The binder covered a largely helical surface of a bacterial CarD family transcriptional regulator, where a band of hydrophobic side chains lay between basic residues and short loops. All structures and binding outcomes described here were computed predictions, and none was measured experimentally.

Target sequence: MQARSEIQFKVGDKAVYPAQGVAEVVNIEEKDIAGNRQRFYVLRILDTDRKIMVPVSNASAVGLRQVISEQEIREIFDILRERTIAFDNQTWNRRYRGFMDKIKTGSIYDVAEVLRDLYRLKTDKQLSFGERRMLDTARTLIVKEIAIARDQTEEQVKTEIEAIFMAN

Starting minibinder, 75 residues: DEDVEVFFLFVYLFRALRNGDPDEEIMEELFERLRELLEEMKREEPDEWVRLLMEMFEDVKRMFEEWKRRREEQQ

Structure prediction before any mutation:
């Protein structure tokens, strides 16, 4: 799977802005700044209805990202459906550090792998408190991402994900 | 949900410091927000999970200080 190296938005697209939440691109404007023409996204923060302007060239640097697409959601569900079995030979601390390493990559697909593996482990044994917390966190990260992208409630998405593992 | 906001912030901060050219003032604000969240979690439920999150906070904070030093050397 190819990571995105450049972010581009169109008017009407939703975006995620760090610490501000979901925003909508309401316009793209060009302005002269010091003799240079620069393009700006005009974003409306959905929670506060505030408008902010972000230079197109600086969007990635400020952490603006797209909500995931339907194709990316399908890929997440494909990962969750994989039935690769690994024997449980890791301590809680080792699993925790592996999870943190995956968080450091920023890849939702790596988070989906953690979620899948912990759900599968849960069917074989009772999870430790730390493992349960990792499961809950990984699930919530994925649920929130999908819920935003599909405009569904988190509960609807959580139910859909849980159904994958009950059909097993 | 405090766990989720904390993890969104960690993901952003690590990515920005590793592969980006973030705005320093924005970074300072996000670090302050993250610190506030972690301290509230510590007050409410000081457990091993929160302790490990604080370790990760120190890791990314060290990366931020190194990033600032490199930026100053380039100027």
């Amino acid at each position: 799977m190819q990571a995105r190296s450049e972010i581009q938005f169109k008017v009407g697209d939703k975006a995620v802005y760090p610490a501000q939440g979901v925003a909508e691109v309401v316009n793209i404007e060009e302005k002269d700044i010091a003799g240079n023409r620069q393009r700006f996204y005009v974003l409306r923060i959905l929670d506060t209805d505030r408008k902010i302007m972000v230079p197109v060239s600086n969007a990635s640097a400020v952490g603006l990202r797209q909500v995931i697409s339907e194709q990316e959601i399908r890929e997440i569900f494909d990962i969750l459906r994989e039935r690769t079995i690994a024997f449980d030979n890791q301590t809680w601390n080792r699993r925790y550090r592996g999870f943190m390493d995956k968080i450091k990559t920023g890849s939702i697909y790596d988070v989906a792998e953690v979620l899948r593996d912990l759900y599968r482990l849960k069917t074989d044994k009772q999870l430790s408190f730390g493992e349960r917390r990792m499961l809950d966190t990984a699930r919530t990260l994925i649920v929130k991402e999908i819920a935003i992208a599909r405009d569904q409630t988190e509960e609807q998405v959580k139910t859909e994900i849980e159904a994958i593992f009950m059909a097993n | 949900d405090e766990d989720v906001e904390v993890f969104f912030l960690f993901v952003y901060l690590f990515r920005a410091l590793r592969n980006g050219d973030p705005d320093e003032e924005i970074m300072e604000e996000l670090f302050e927000r993250l610190r506030e969240l972690l301290e509230e979690m510590k007050r409410e439920e000081p457990d091993e999970w929160v302790r490990l999150l604080m370790e990760m906070f120190e890791d990314v904070k060290r990366m931020f200080e190194e990033w600032k030093r490199r930026r100053e050397e380039q100027q």

On binder helix 1, Val4, Phe7, Phe8 and Val11 lay along a target patch including Ile103, Thr137, Thr140 and Leu141. On helix 3, Trp49 and Leu52 met target Trp92 and Tyr96. Binder Asp3 and Asp47 formed salt bridges with target Arg133.

In step 1, after V11S and Y12W on helix 1, the binder showed roughly the same predicted affinity as the starting design. Val11 had rested against target Ile103, and Tyr12 against target Pro18, Val62 and Gly63, whereas both replacements only grazed the surface. The contacts did not explain why this cost so little. The starting sequence remained the working design.

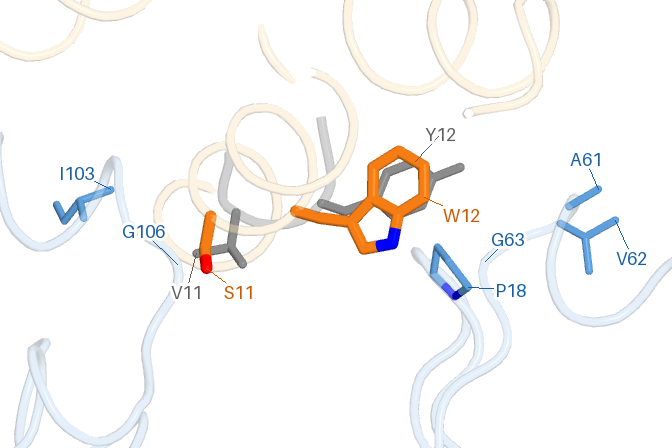
Y12W and V11S, with old side chains gray, new ones orange and target residues, including Pro18 and Ile103, blue. Throughout, dashed lines are the polar contacts of just the one model drawn; some don't hold up in repeat predictions, and the text doesn't count them.

In step 2, predicted affinity after V11L, W49F and L52G was improved. On helix 1, the longer Leu11 kept target Ile103 and also reached Gly106 and Val111. On helix 3, Phe49 retained target Tyr96, Arg133 and Met134 but lost Trp92, Gly52 gave up the leucine's packing, and Glu55 lost its salt bridge to target Arg97. Fuller hydrophobic contact around Ile103, now joined by binder Met56, may have outweighed these losses. All three substitutions were carried forward.

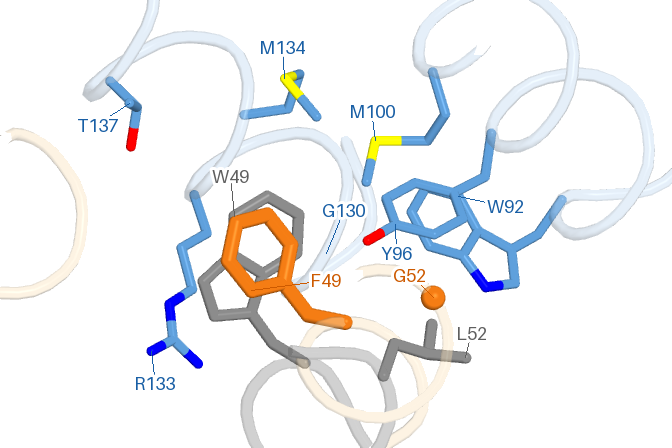
W49F and L52G beside target Trp92, Tyr96, Met100 and Met134.

In step 3, modelled affinity following R18A, M41Q and M56I, one on each helix, decreased relative to the working design. Arg18 had hydrogen-bonded to the target backbone at Lys104 and Thr105, Met56 had lain against target Met100, Ile103 and Lys104, and Met41 had been marginal. The variant could not be placed reliably, so disruption at binder positions 18 or 56 was only a plausible cause.

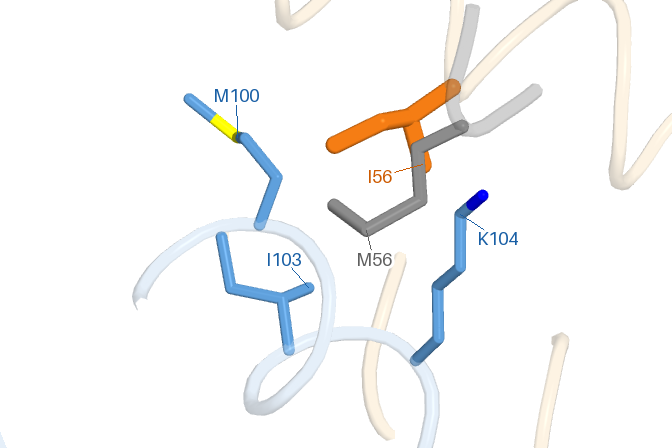
M56I beside target Met100, Ile103 and Lys104.

In step 4, after L11V on helix 1 and D23N in the following loop, the binder showed a loss in predicted affinity. No dependable complex emerged. Asp23 had only brushed target Ala61, so the shorter valine's reduced reach toward target Gly106 and Val111 seemed the likelier explanation, although the substitutions were not separated.

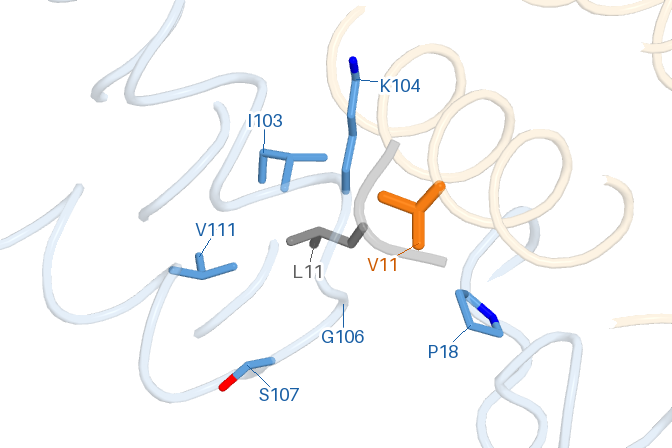
L11V beside target Ile103, Gly106 and Val111.

In step 5, computed affinity after F8Q, F14K and D59H was reduced. On helix 1, Phe8 had covered target Leu141 and Phe14 had leaned on target Lys104, which also paired with Asp59 of binder helix 3. The new contacts were uncertain, but removing an acid and adding a lysine beside Lys104 could have replaced attraction with repulsion.

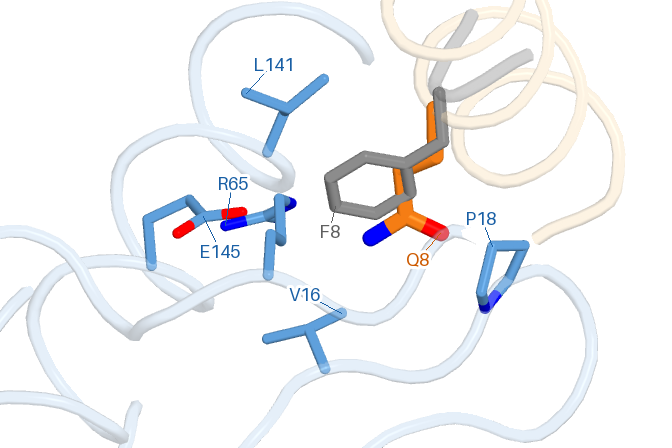
F8Q beside target Pro18, Leu141 and Glu145.

In step 6, predicted affinity following F7L and I26F increased greatly. Leu7 on helix 1 kept the phenylalanine's partners, target Ile103, Thr137 and Leu141, while Phe26 on helix 2 added target Pro18 to the existing Val62 contact. Binder Asp3 and Val4 gained packing against target Thr137, and Val4 against Leu141 too. The smaller leucine may have let helix 1 settle as the new ring extended the interface. The pair entered the working design together.

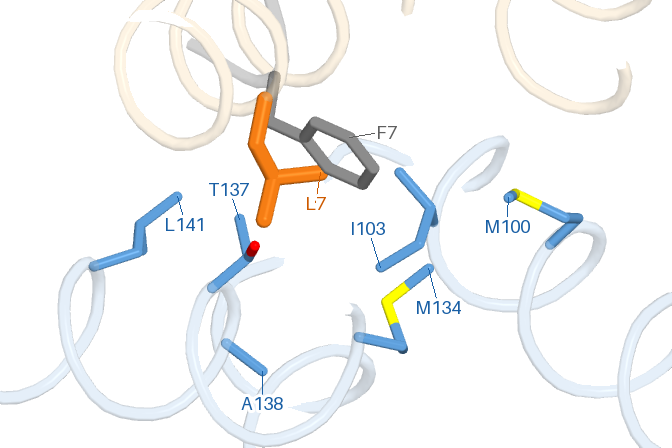
F7L among target Ile103, Thr137 and Leu141.

In step 7, after R15D and E45D, the binder showed approximate parity in modelled affinity with the working design. On helix 1, Asp15 removed a positive charge near target Arg65 but lost a hydrogen bond to the backbone of target Gly106. In the loop before helix 3, Asp45 made a salt bridge to target Arg133 that glutamate had not. These effects may have cancelled, and neither substitution was kept.

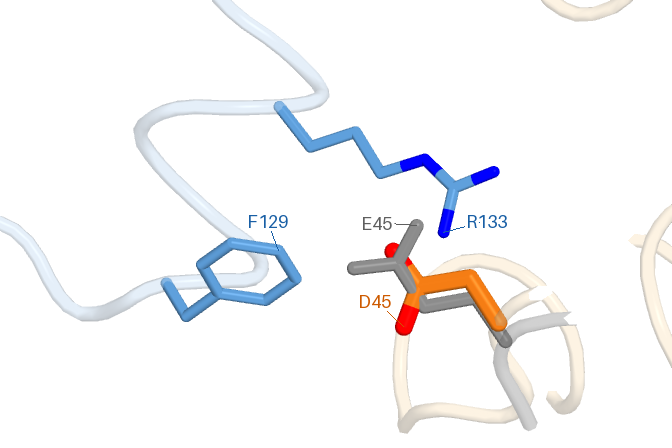
E45D beside target Phe129 and Arg133.

In step 8, expected affinity after D3E, R15S and D47Y was sharply reduced. On helix 1, Glu3 preserved the salt bridge to target Arg133, but Ser15 lost the hydrogen bond to target Gly106, and Val4 lost packing against target Thr137 and Leu141. Loop residue Asp47 had engaged target Phe129 and Arg133, whereas Tyr47 found no lasting partner. A new bridge from binder Glu45 to Arg133 apparently did not compensate.

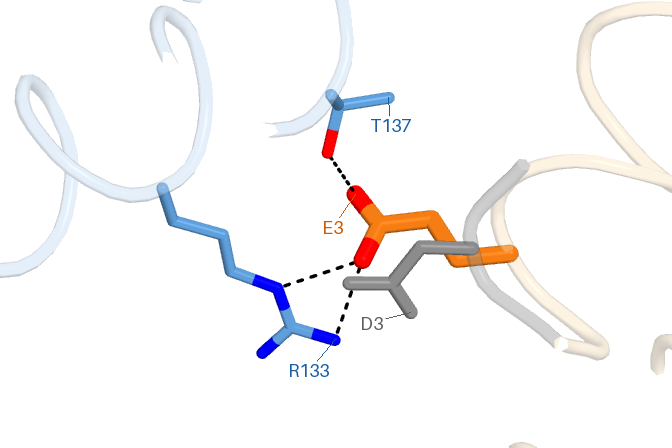
D3E beside target Arg133 and Thr137.

In step 9, predicted affinity following F8R, F14E and D47E decreased greatly, and the binding arrangement was unresolved. The helix 1 phenylalanines had covered target Leu141, Glu145 and Lys104, and charged replacements would be costlier to bury. Lengthening loop residue Asp47 might also have disturbed its pairing with target Arg133.

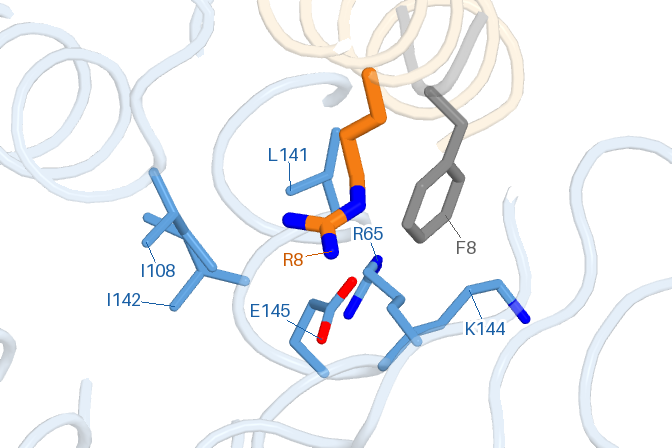
F8R, laid onto the earlier design's pose, beside target Leu141, Lys144 and Glu145.

In step 10, after F8S, D23Y and F26Q, the binder showed about the same computed affinity as the working design. Ser8 on helix 1 scarcely reached target Leu141, and Gln26 on helix 2 lost target Pro18 and Val62. Loop residue Tyr23 exchanged a backbone hydrogen bond with target Ala61 for hydrogen bonding and packing with target Asn58, possibly offsetting the two missing rings. The variant was not adopted.

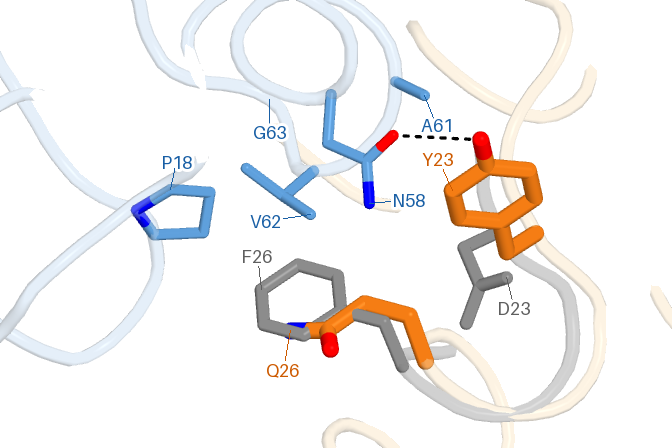
D23Y and F26Q beside target Pro18, Asn58, Ala61 and Val62.

In step 11, predicted affinity after F14W, R15N and F49Y was much reduced. Phe14 and Arg15 on helix 1 had contacted target Lys104 and Gly106, and Phe49 on helix 3 had sat among target Met100, Arg133, Met134 and Thr137. A buried hydroxyl at position 49 or a larger ring at 14 may have fitted poorly, but no trustworthy structure was available to show this.

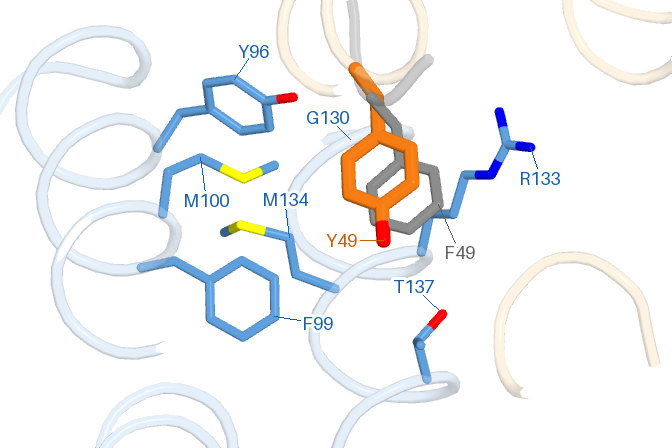
F49Y among target Tyr96, Met100, Arg133 and Met134.

In step 12, modelled affinity following D1P, D23E and F49W decreased steeply. Terminal Pro1 lost a faint contact with target Lys144, and loop residue Glu23 kept its backbone bond to target Ala61 but not its packing. On helix 3, Trp49 gained packing with target Tyr96 and Phe99 and lost Thr137. Despite new hydrogen bonds elsewhere, binder Leu7 left target Ile103 and binder Asp47 left target Phe129, suggesting that the bulkier ring shifted the interface.

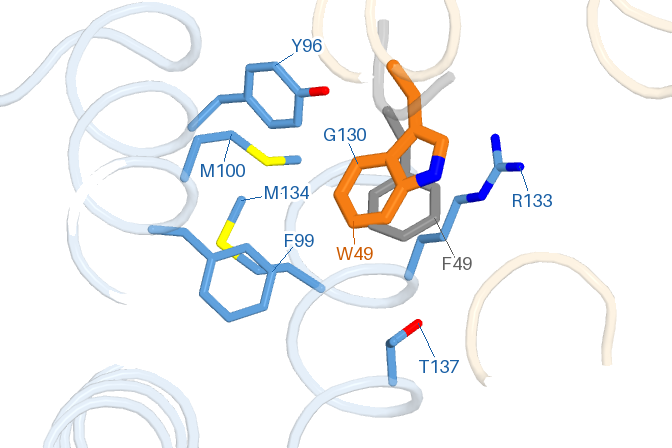
F49W among target Tyr96, Phe99, Met100 and Met134.

In step 13, after D1N and G52F, the binder showed a gain in predicted affinity. Where Gly52 on helix 3 had offered almost no contact, Phe52 lay against target Tyr96, Arg97 and Met100. Binder Glu55 regained its salt bridge to Arg97, although Glu48 lost a hydrogen bond to target Trp92. Terminal Asn1 made no persistent contact, making surface burial by the ring the likely, though unisolated, cause. Both substitutions were retained.

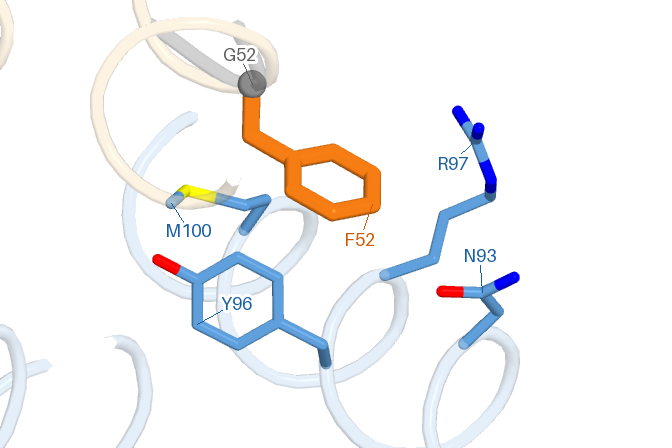
G52F beside target Tyr96, Arg97 and Met100.

In step 14, computed affinity after L11I, Y12V and E48W was greatly reduced. On helix 1, Ile11 lost target Ile103 and Val111, and Val12 kept target Pro18 but lost Gly63. Trp48 on helix 3 spread beyond target Trp92 to Tyr96, Gly130 and Glu131. The two beta-branched residues, which generally suit helices less well than leucine, may have lost more than the tryptophan added.

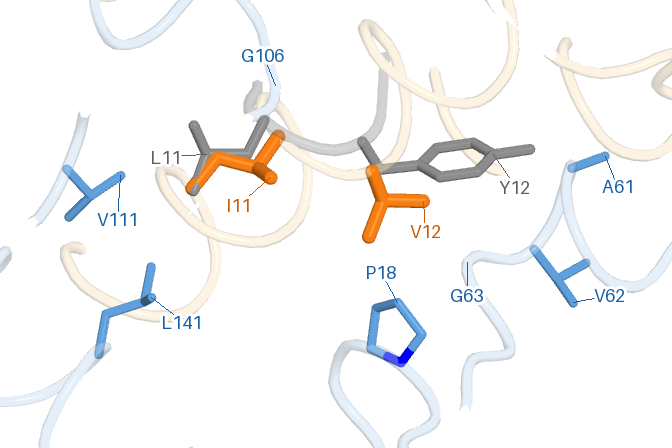
L11I and Y12V beside target Pro18, Gly63, Val111 and Leu141.

In step 15, predicted affinity following D21N and P22F was essentially maintained. Both positions, in the loop after helix 1, had only skimmed target Ala61, as Phe22 still did. Asn21 hydrogen-bonded to target Ser60, and binder Tyr12 to the Ala61 backbone. Such peripheral bonds may have gained little over bonds to water, and the working design was left unchanged.

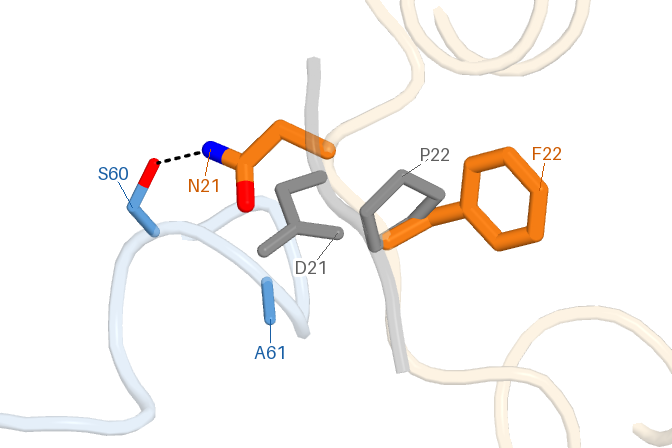
D21N and P22F beside target Ser60 and Ala61.

In step 16, after D21N and Q74A, the binder showed near parity in expected affinity with the working design. Loop residue Asn21 remained at the fringe of target Ala61, this time without the Ser60 bond, and position 74 on helix 3 had no stable target contact in either form. Neither substitution was carried forward.

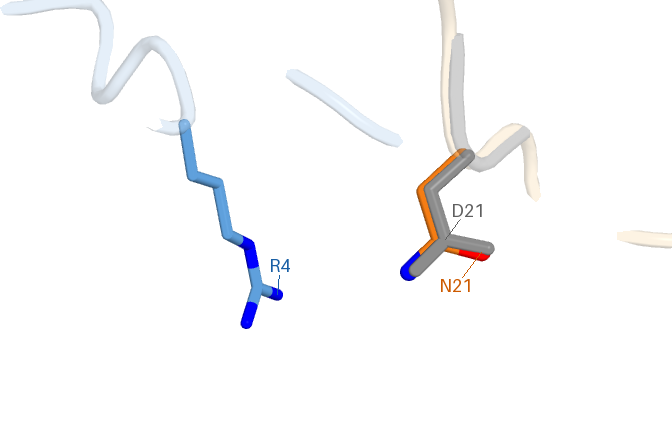
D21N with target Arg4.

The best design overall came from step 13. It differed from the start by D1N, F7L, V11L, I26F, W49F and L52F, had a confidently modelled interface and was predicted to bind far better.

Final sequence: NEDVEVLFLFLYLFRALRNGDPDEEFMEELFERLRELLEEMKREEPDEFVRFLMEMFEDVKRMFEEWKRRREEQQ

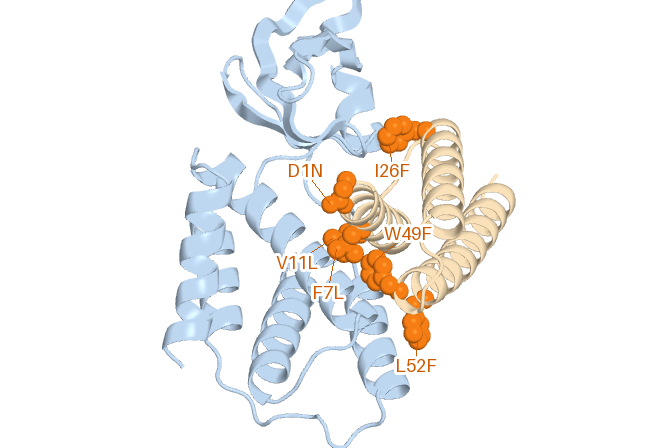
The whole final complex, with the target pale blue, the binder pale orange and side chains that differ from the start as orange spheres.

Because substitutions came in groups, preferences at single positions remained inferences. The predictions favored leucines at binder positions 7 and 11 against target Ile103 and Leu141, and phenylalanines at 49 and 52, supported by Met56, across target Tyr96, Met100 and Met134. Around this core, they favored acids facing basic target residues: binder Asp3 and Asp47 at Arg133, Glu55 at Arg97, and Asp59 at Lys104, which binder Phe14 and Arg18 also engaged. Binder Phe8 and Phe26 extended the packing but were replaceable when Tyr23 was present, and substitutions at 21, 22 and 74 made little difference. The predictions disfavored combinations that put a beta-branched residue at 11 or 56, enlarged Phe49, or replaced Phe14 or Asp47.